Replacing residues in a minibinder against a bacterial DNA polymerase

The target is a DNA-directed DNA polymerase from Vibrio ishigakensis, or possibly one domain of it.

Target sequence: MFGISYPWLKPTWGKLTQALEQDTLPSALLVSASQGMGAHEVIDSLAATLLCTNSSNEPCGFCHACSLVEAGTHPDLHQVSPLEGKSSISVDQIRDCNRYALESSQLNGLRIIVISPAERMTEAAMNALLKTLEQPPEQCVFILSSFEPHSCCRLLNRDAKLAYRSADAR

Starting binder: MPILMLSRKDGKSTLTIIINGEVFTLTLFDDPDGPEENKAAARLFLRRLYRRIKNMSEDEKEFARAVIELVEEYLRSQ

Here is the predicted structure of the unmutated complex.
């Protein structure tokens, strides 16, 4: 289940893992891809790699964490999307994610929150997320995916305060 | 498929983008050796990105323009 099967994603995956080897855990990561480009492979592989107890560059496939990620039951991996029958991700869903991000992990000390598709967040939901990312919880990684280039630009413009405030914090 | 990463550690904030098979990194310090250190880093990041933008697809260009605006807003606020 893990791994990059699409040939066009392999160079991107290599650059991503190379960047992560510098021991700097990102607080937030945004993946921008058209529908059908296989962005879910990068996101799933990244989450499994970060949660794997045996490897730093790819999931080992053998540890308890890898088994739980593959089964979709890892308690420290939280996935957020529009609820059934809804077109958007509500502010209440993001507030729940923010509370989850502040709790202790169940297994590995690292918590991962995947928000996909990020462009479906309401304006209130986005503001709640950005407020949390101003002072990101330790040992928590937010992974956002966007399938619309327009929305990606809006997300990045809204996230201008993330980089700016991170540099200006204190 | 562009990727943007934000990280903060050891008194610095790092913006990394992976786009068109290349990696562009901007590091901003909470306590720089003067206000020009962060500005110079931001300007160099923009120069490198501007040099490569013509080789990108239209979707990648849109992503790159958003990143450029982000860094330019930072420069304007300094």
């Amino acid at each position: 289940m893990f791994g990059i099967s699409y040939p066009w994603l392999k160079p991107t995956w290599g650059k991503l893992t190379q960047a992560l080897e510098q021991d700097t855990l990102p607080s937030a990561l945004l993946v921008s891809a058209s529908q059908g480009m296989g962005a879910h492979e990068v996101i799933d592989s990244l989450a499994a790699t970060l949660l794997c107890t045996n490897s730093s560059n790819e999931p080992c496939g053998f540890c308890h964490a890898c088994s739980l990620v593959e089964a979709g039951t890892h308690p420290d991996l939280h996935q957020v999307s529009p609820l059934e029958g809804k077109s958007s991700i509500s502010v209440d869903q993001i507030r729940d994610c923010n509370r989850y991000a502040l709790e202790s992990s169940q297994l590995n000390g690292l918590r991962i929150i995947v928000i996909s598709p990020a462009e479906r967040m309401t304006e209130a939901a986005m503001n709640a997320l950005l407020k949390t990312l101003e002072q990101p919880p330790e040992q928590c990684v937010f992974i956002l995916s966007s399938f619309e280039p327009h929305s990606c630009c809006r997300l990045l413009n809204r996230d201008a305060k993330l980089a700016y405030r991170s540099a200006d914090a204190r | 498929m562009p990727i943007l990463m934000l990280s903060r550690k050891d008194g610095k904030s790092t913006l990394t983008i992976i786009i068109n098979g290349e990696v562009f990194t901007l590091t901003l310090f909470d306590d720089p050796d003067g206000p020009e250190e962060n500005k110079a880093a931001a300007r160099l990041f923009l120069r490198r990105l501007y040099r490569r933008i013509k080789n990108m697809s239209e979707d990648e260009k849109e992503f790159a323009r958003a990143v450029i605006e982000l860094v330019e807003e930072y420069l304007r606020s300094q």

Every structure and effect described here is a computer prediction, and no binding has been measured.

We begin with L6F/P35E. Binder L6, in the first strand, makes backbone hydrogen bonds with target S27 and A28, while loop residue P35 has no steady contact. Modelled against the target, the variant shows no change in affinity. F6 keeps the backbone pairing and reaches target A163, though one bond to S27 is lost and E35 touches nothing. Strand pairing uses main-chain atoms, which probably explains why another large hydrophobic side chain is tolerated. The starting design remains our template, the best design so far.

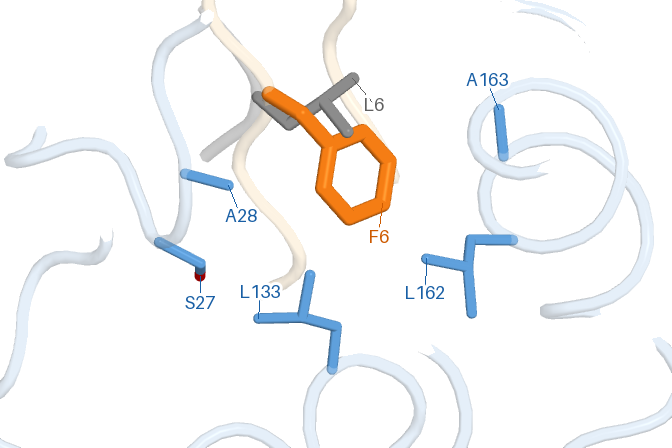
L6F beside target S27, A28 and A163, with the old side chain gray, the new one orange and target residues blue. Throughout, dashed lines are the polar contacts of just the one model drawn; some don't hold up in repeat predictions, and the text doesn't count them.

The next step is L6A/I18T/G21V/F63M. Besides L6, it replaces I18, which rests on target K15 and L16, G21, which grazes K15, and F63, which lies against target S32, C152 and L156. With these replacements, predicted binding weakens sharply. No reliable bound arrangement emerges. Trimming several hydrophobic side chains at once is a plausible cause, but we cannot single one out.

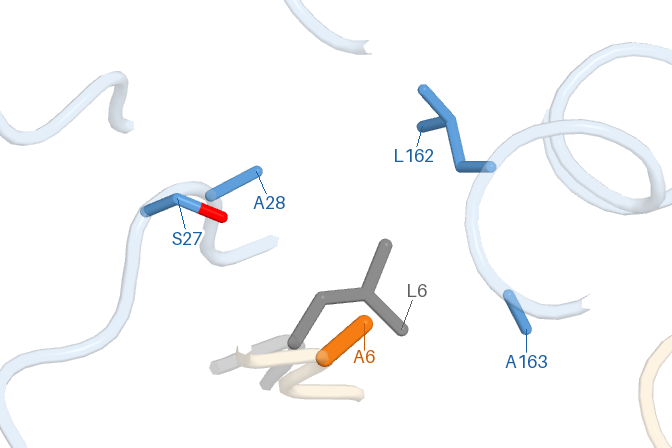
L6A laid onto the template's pose, near target S27, A28, L162 and A163.

D59S/F63A/V67A/L70F changes the binder's second helix. D59 hydrogen-bonds to target S34, F63 sits as before, V67 brushes target L156, and L70 meets target A160. The predicted effect on binding, judged against the template, is a reduction. S59 trades its hydrogen bond for contact with target P149, A63 hardly reaches L156, A67 loses touch, and F70 stays on A160. The two alanines probably leave the helix underpacked.

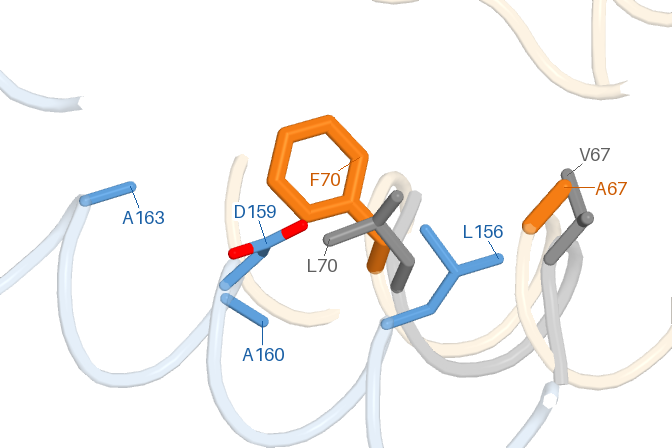
L70F and V67A near target L156, D159, A160 and A163.

In P2V/V23M/A66E/L70E, the old P2 pairs its backbone with target S32, while V23, A66 and L70 touch target K15, C153 and A160 respectively. The variant's predicted grip is no tighter or looser than before. V2 preserves the pairing, M23 only skims the target, E66 stays on C153, and E70 hydrogen-bonds to target N157. Positions 66 and 70 seem exposed enough to accept charge. The template stands.

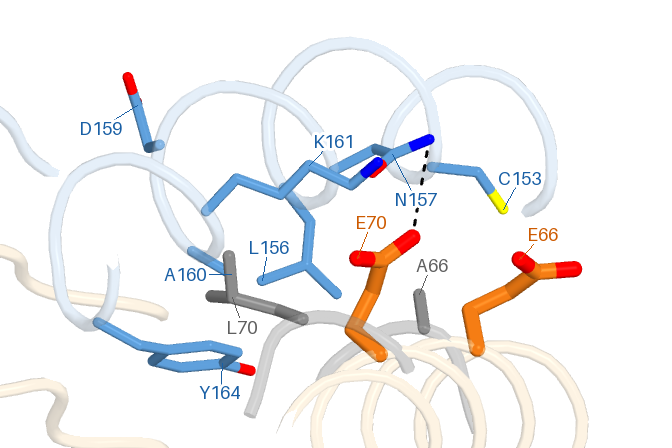
L70E and A66E near target C153, L156, N157 and A160.

Now consider L4M/E62Y/A66Q/L70R. Binder L4 pairs with target L30 and touches L156, E62 lies on target P149 and hydrogen-bonds to H150, and A66 and L70 meet target C153 and A160. This variant is expected to associate as readily as the template, and is set aside. M4 spreads across target L30, C152, L155 and L156, Y62 rests on P149 and H150, and R70 bonds to N157. These gains may be offset by the lost H150 bond and the looser contact at position 66.

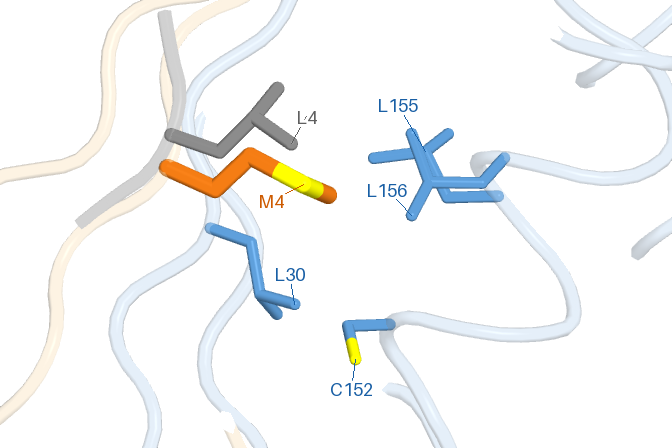
L4M among target L30, C152, L155 and L156.

M5Y/S13H replaces M5, which nestles against target L16, P26 and L29, and S13, which has no steady contact. Here the model gives a large loss in affinity. Y5 adds target A19 and L20 to its neighbours and H13 meets target A163, but binder L6 loses a bond to target S27 and binder F63 leaves target C152. A rigid ring with a hydroxyl may fit this hydrophobic site less well than flexible methionine, although H13 could also be responsible.

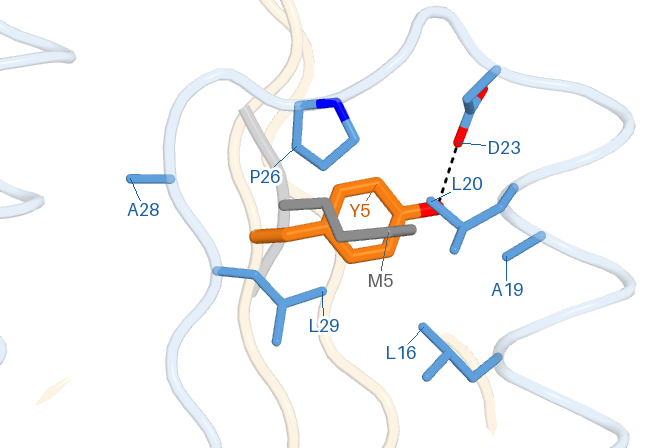
M5Y among target L16, A19, L20, P26 and L29.

The following step, S13R/V23I, alters the same free serine and the third-strand valine lying on target K15. With this pair, predicted binding improves. R13 lightly touches target A163 and R165, and I23 reaches target Q18 as well as K15. Isoleucine keeps the branching that suits a strand while adding a carbon, which may extend the packing, but the two contributions cannot be separated. This variant becomes the template.

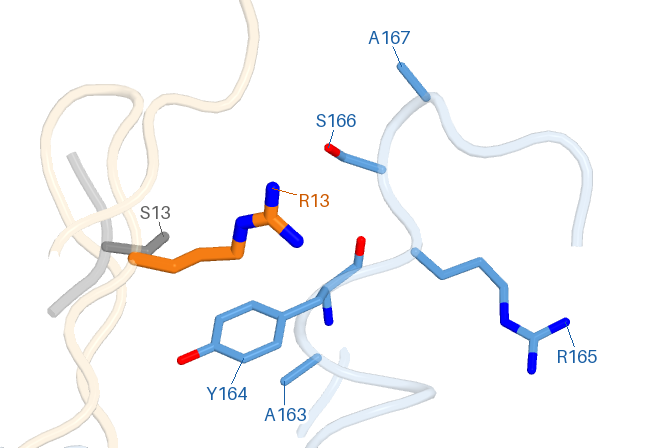
S13R beside target A163, Y164 and R165.

In F29H/D30E, binder F29 starts with no steady contact and D30 just brushes target A167. The computed effect on binding is neutral. Neither new residue holds a contact, so both probably lie outside the working interface. Binder R13 gains a hydrogen bond to the backbone of target A163, without evident benefit. We keep the template.

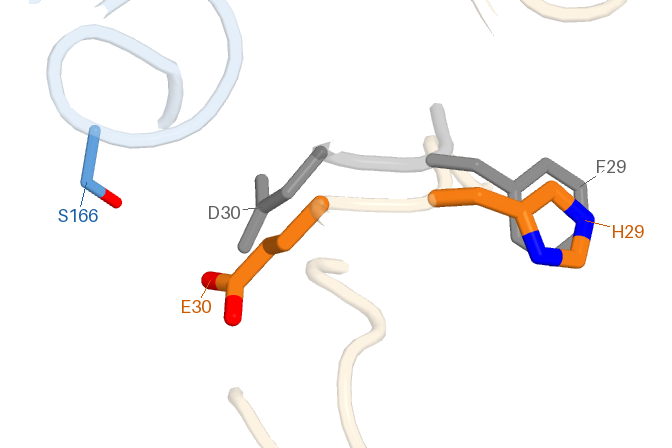
D30E and F29H near target S166.

Next comes I18R/I23V/L28A/L70Y. Binder I18 covers target K15 and L16, and I23 covers K15 and Q18. Binder L28 grazes target Y164, and L70 now grazes target L156 and N157. The modelled grip is far looser than before, and the binder finds no dependable placement. Arginine at 18 is a suspect, since it would bring a positive charge beside target K15, but shrinking L28 could also disturb the binder's fold.

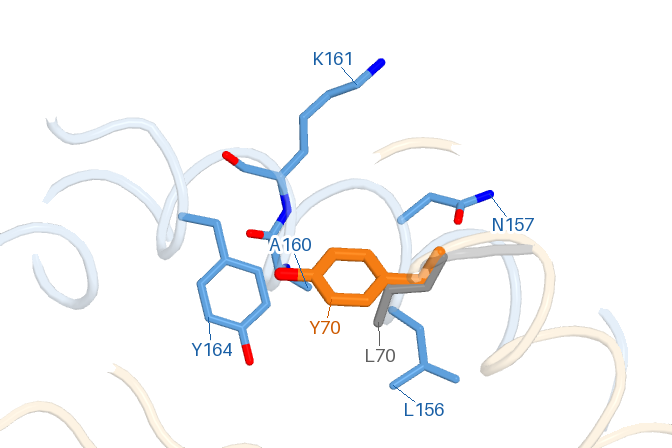
L70Y laid onto the template's pose, near target L156, N157 and Y164.

I18Q/F63N puts amides in place of the isoleucine on target K15 and L16 and the phenylalanine on target S32 and C152. The variant is predicted to associate much less readily than the template. The binder adopts a different pose, with Q18 hydrogen-bonding to target W8 and T12, and N63 barely reaching target P149. The new bonds apparently cannot make up for the hydrophobic packing that held the original arrangement.

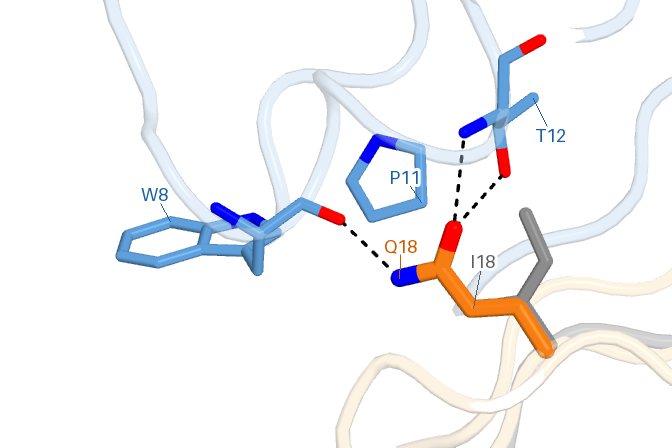
I18Q near target W8, P11 and T12, with the old binder laid onto the new pose.

For L15I/E62M, binder L15 begins without a steady contact, while E62 lies on target P149 and H150 and hydrogen-bonds to the latter. Modelling shows no change in affinity. I15 reaches target L156, and M62 keeps the packing without the bond. As with tyrosine earlier, this suggests that the bond at position 62 is dispensable. The template is unchanged.

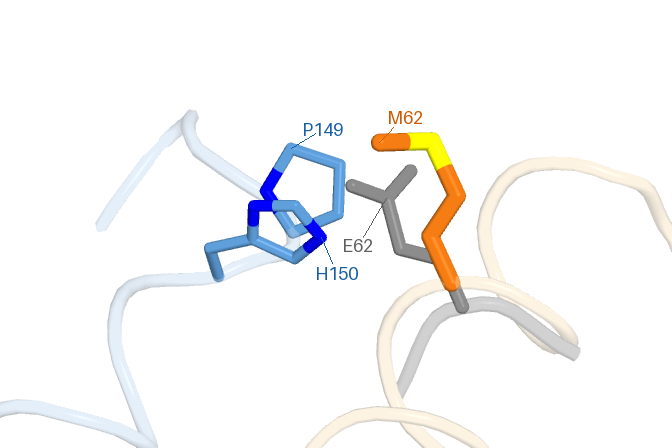
E62M against target P149 and H150.

E69N/L70I replaces two helix residues with only glancing contacts, E69 at target N157 and L70 at target L156 and N157. With these replacements, predicted binding holds steady. N69 loses contact, while I70 settles against target C153, L156 and L162. The contacts do not explain why this extra packing brings no gain, and neither replacement is kept.

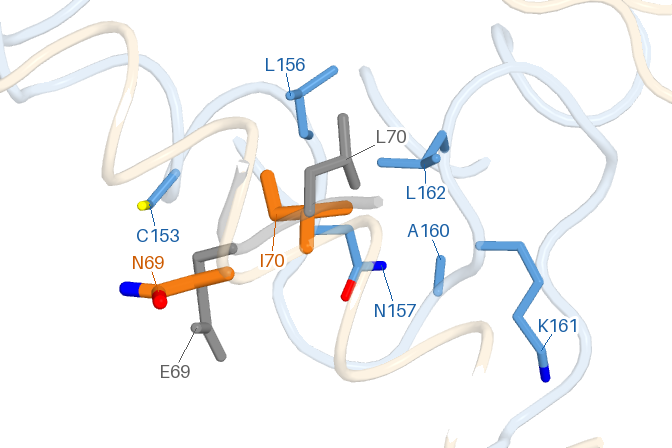
L70I and E69N near target C153, L156, N157 and L162.

L4M/L6P alters two residues that pair with the target's strand, binder L4 with target L30 and binder L6 with target S27 and A28. The predicted effect on binding is a large reduction, with no trustworthy complex. Since M4 was tolerated earlier, proline is the likelier cause. It lacks the backbone NH used in pairing and fits poorly within a strand.

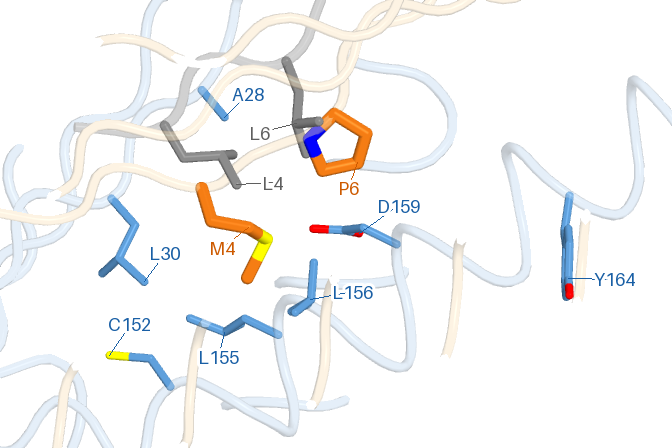
L4M and L6P near target A28, L30, L155 and L156.

L6K/L28E changes the same L6 together with binder L28, which lightly touches target Y164. The variant's expected grip is looser than before. K6 keeps the backbone bonds, touches target L156 and forms a salt bridge with target D159, while E28 skims target K161 and L162. The cost of partly burying either charge may outweigh the salt bridge.

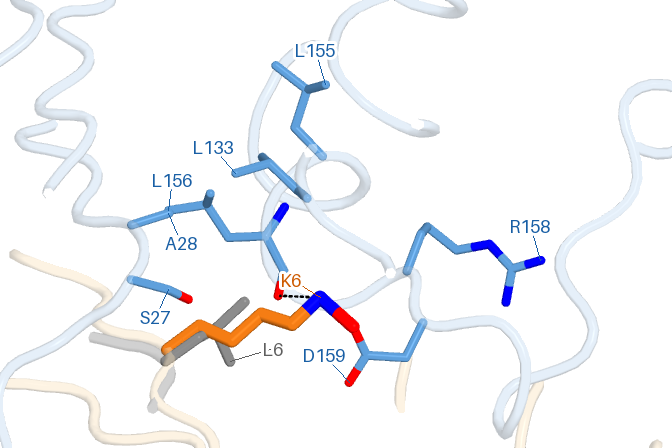
L6K near target S27, A28, L156 and D159.

In P2E/L15M/L44D/L70R, the old P2 pairs with and rests on target S32, L15 and L44 have no steady contact, and L70 grazes target L156 and N157. This variant is predicted to associate more readily than the template, and replaces it. E2 keeps the pairing, M15 meets target L156, R70 lies along target C153 and L156, and D44 stays clear. Binder M1, L4 and M5 gain contacts, although D59 loses its bond to target S34. Closer seating of the first strand may explain the gain. No single replacement earns the credit, and both R70 and an L156 contact from position 15 appeared in neutral steps.

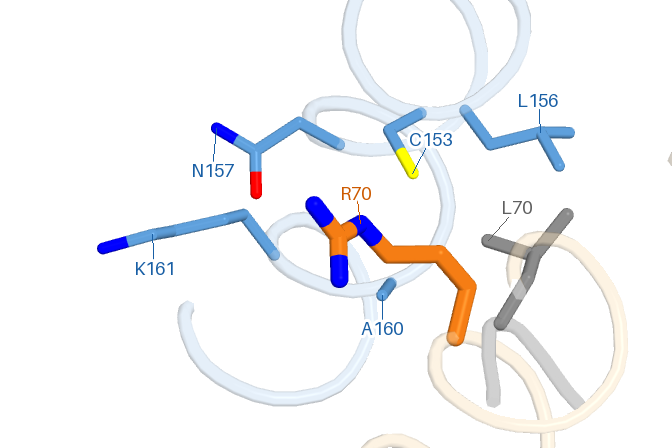
L70R beside target C153, L156 and N157.

The best design overall carries S13R/V23I and P2E/L15M/L44D/L70R, and is predicted to bind far better than the starting binder.

Final binder: MEILMLSRKDGKRTMTIIINGEIFTLTLFDDPDGPEENKAAARDFLRRLYRRIKNMSEDEKEFARAVIERVEEYLRSQ

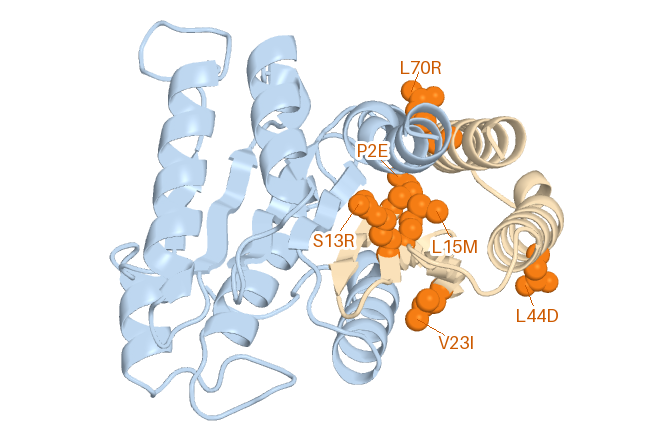
The final complex, with the target pale blue, the binder pale orange and side chains that differ from the start as orange spheres.

The predictions favor a binder whose first strand pairs through positions 2, 4 and 6 with target S32, L30, A28 and S27. Hydrophobic side chains flank this pairing. On one side, binder M1, I3, M5 and I18 cover a surface that includes target L9, T12, L16 and L29. On the other, binder L4, L6, M15 and F63 between them meet target C152, L155 and L156. Position 4 accepts leucine or methionine, and position 6 leucine or phenylalanine. I18 and F63 are best retained, since every variant replacing either fares worse, though always with accompanying changes.

Positions 2, 62, 66 and 70 accept varied chemistry, and the favored design has arginine at 13 and isoleucine at 23. The predictions argue against proline at 6 and, less firmly, against tyrosine at 5, charge at 6 or 28, and trading hydrophobic packing for new polar contacts.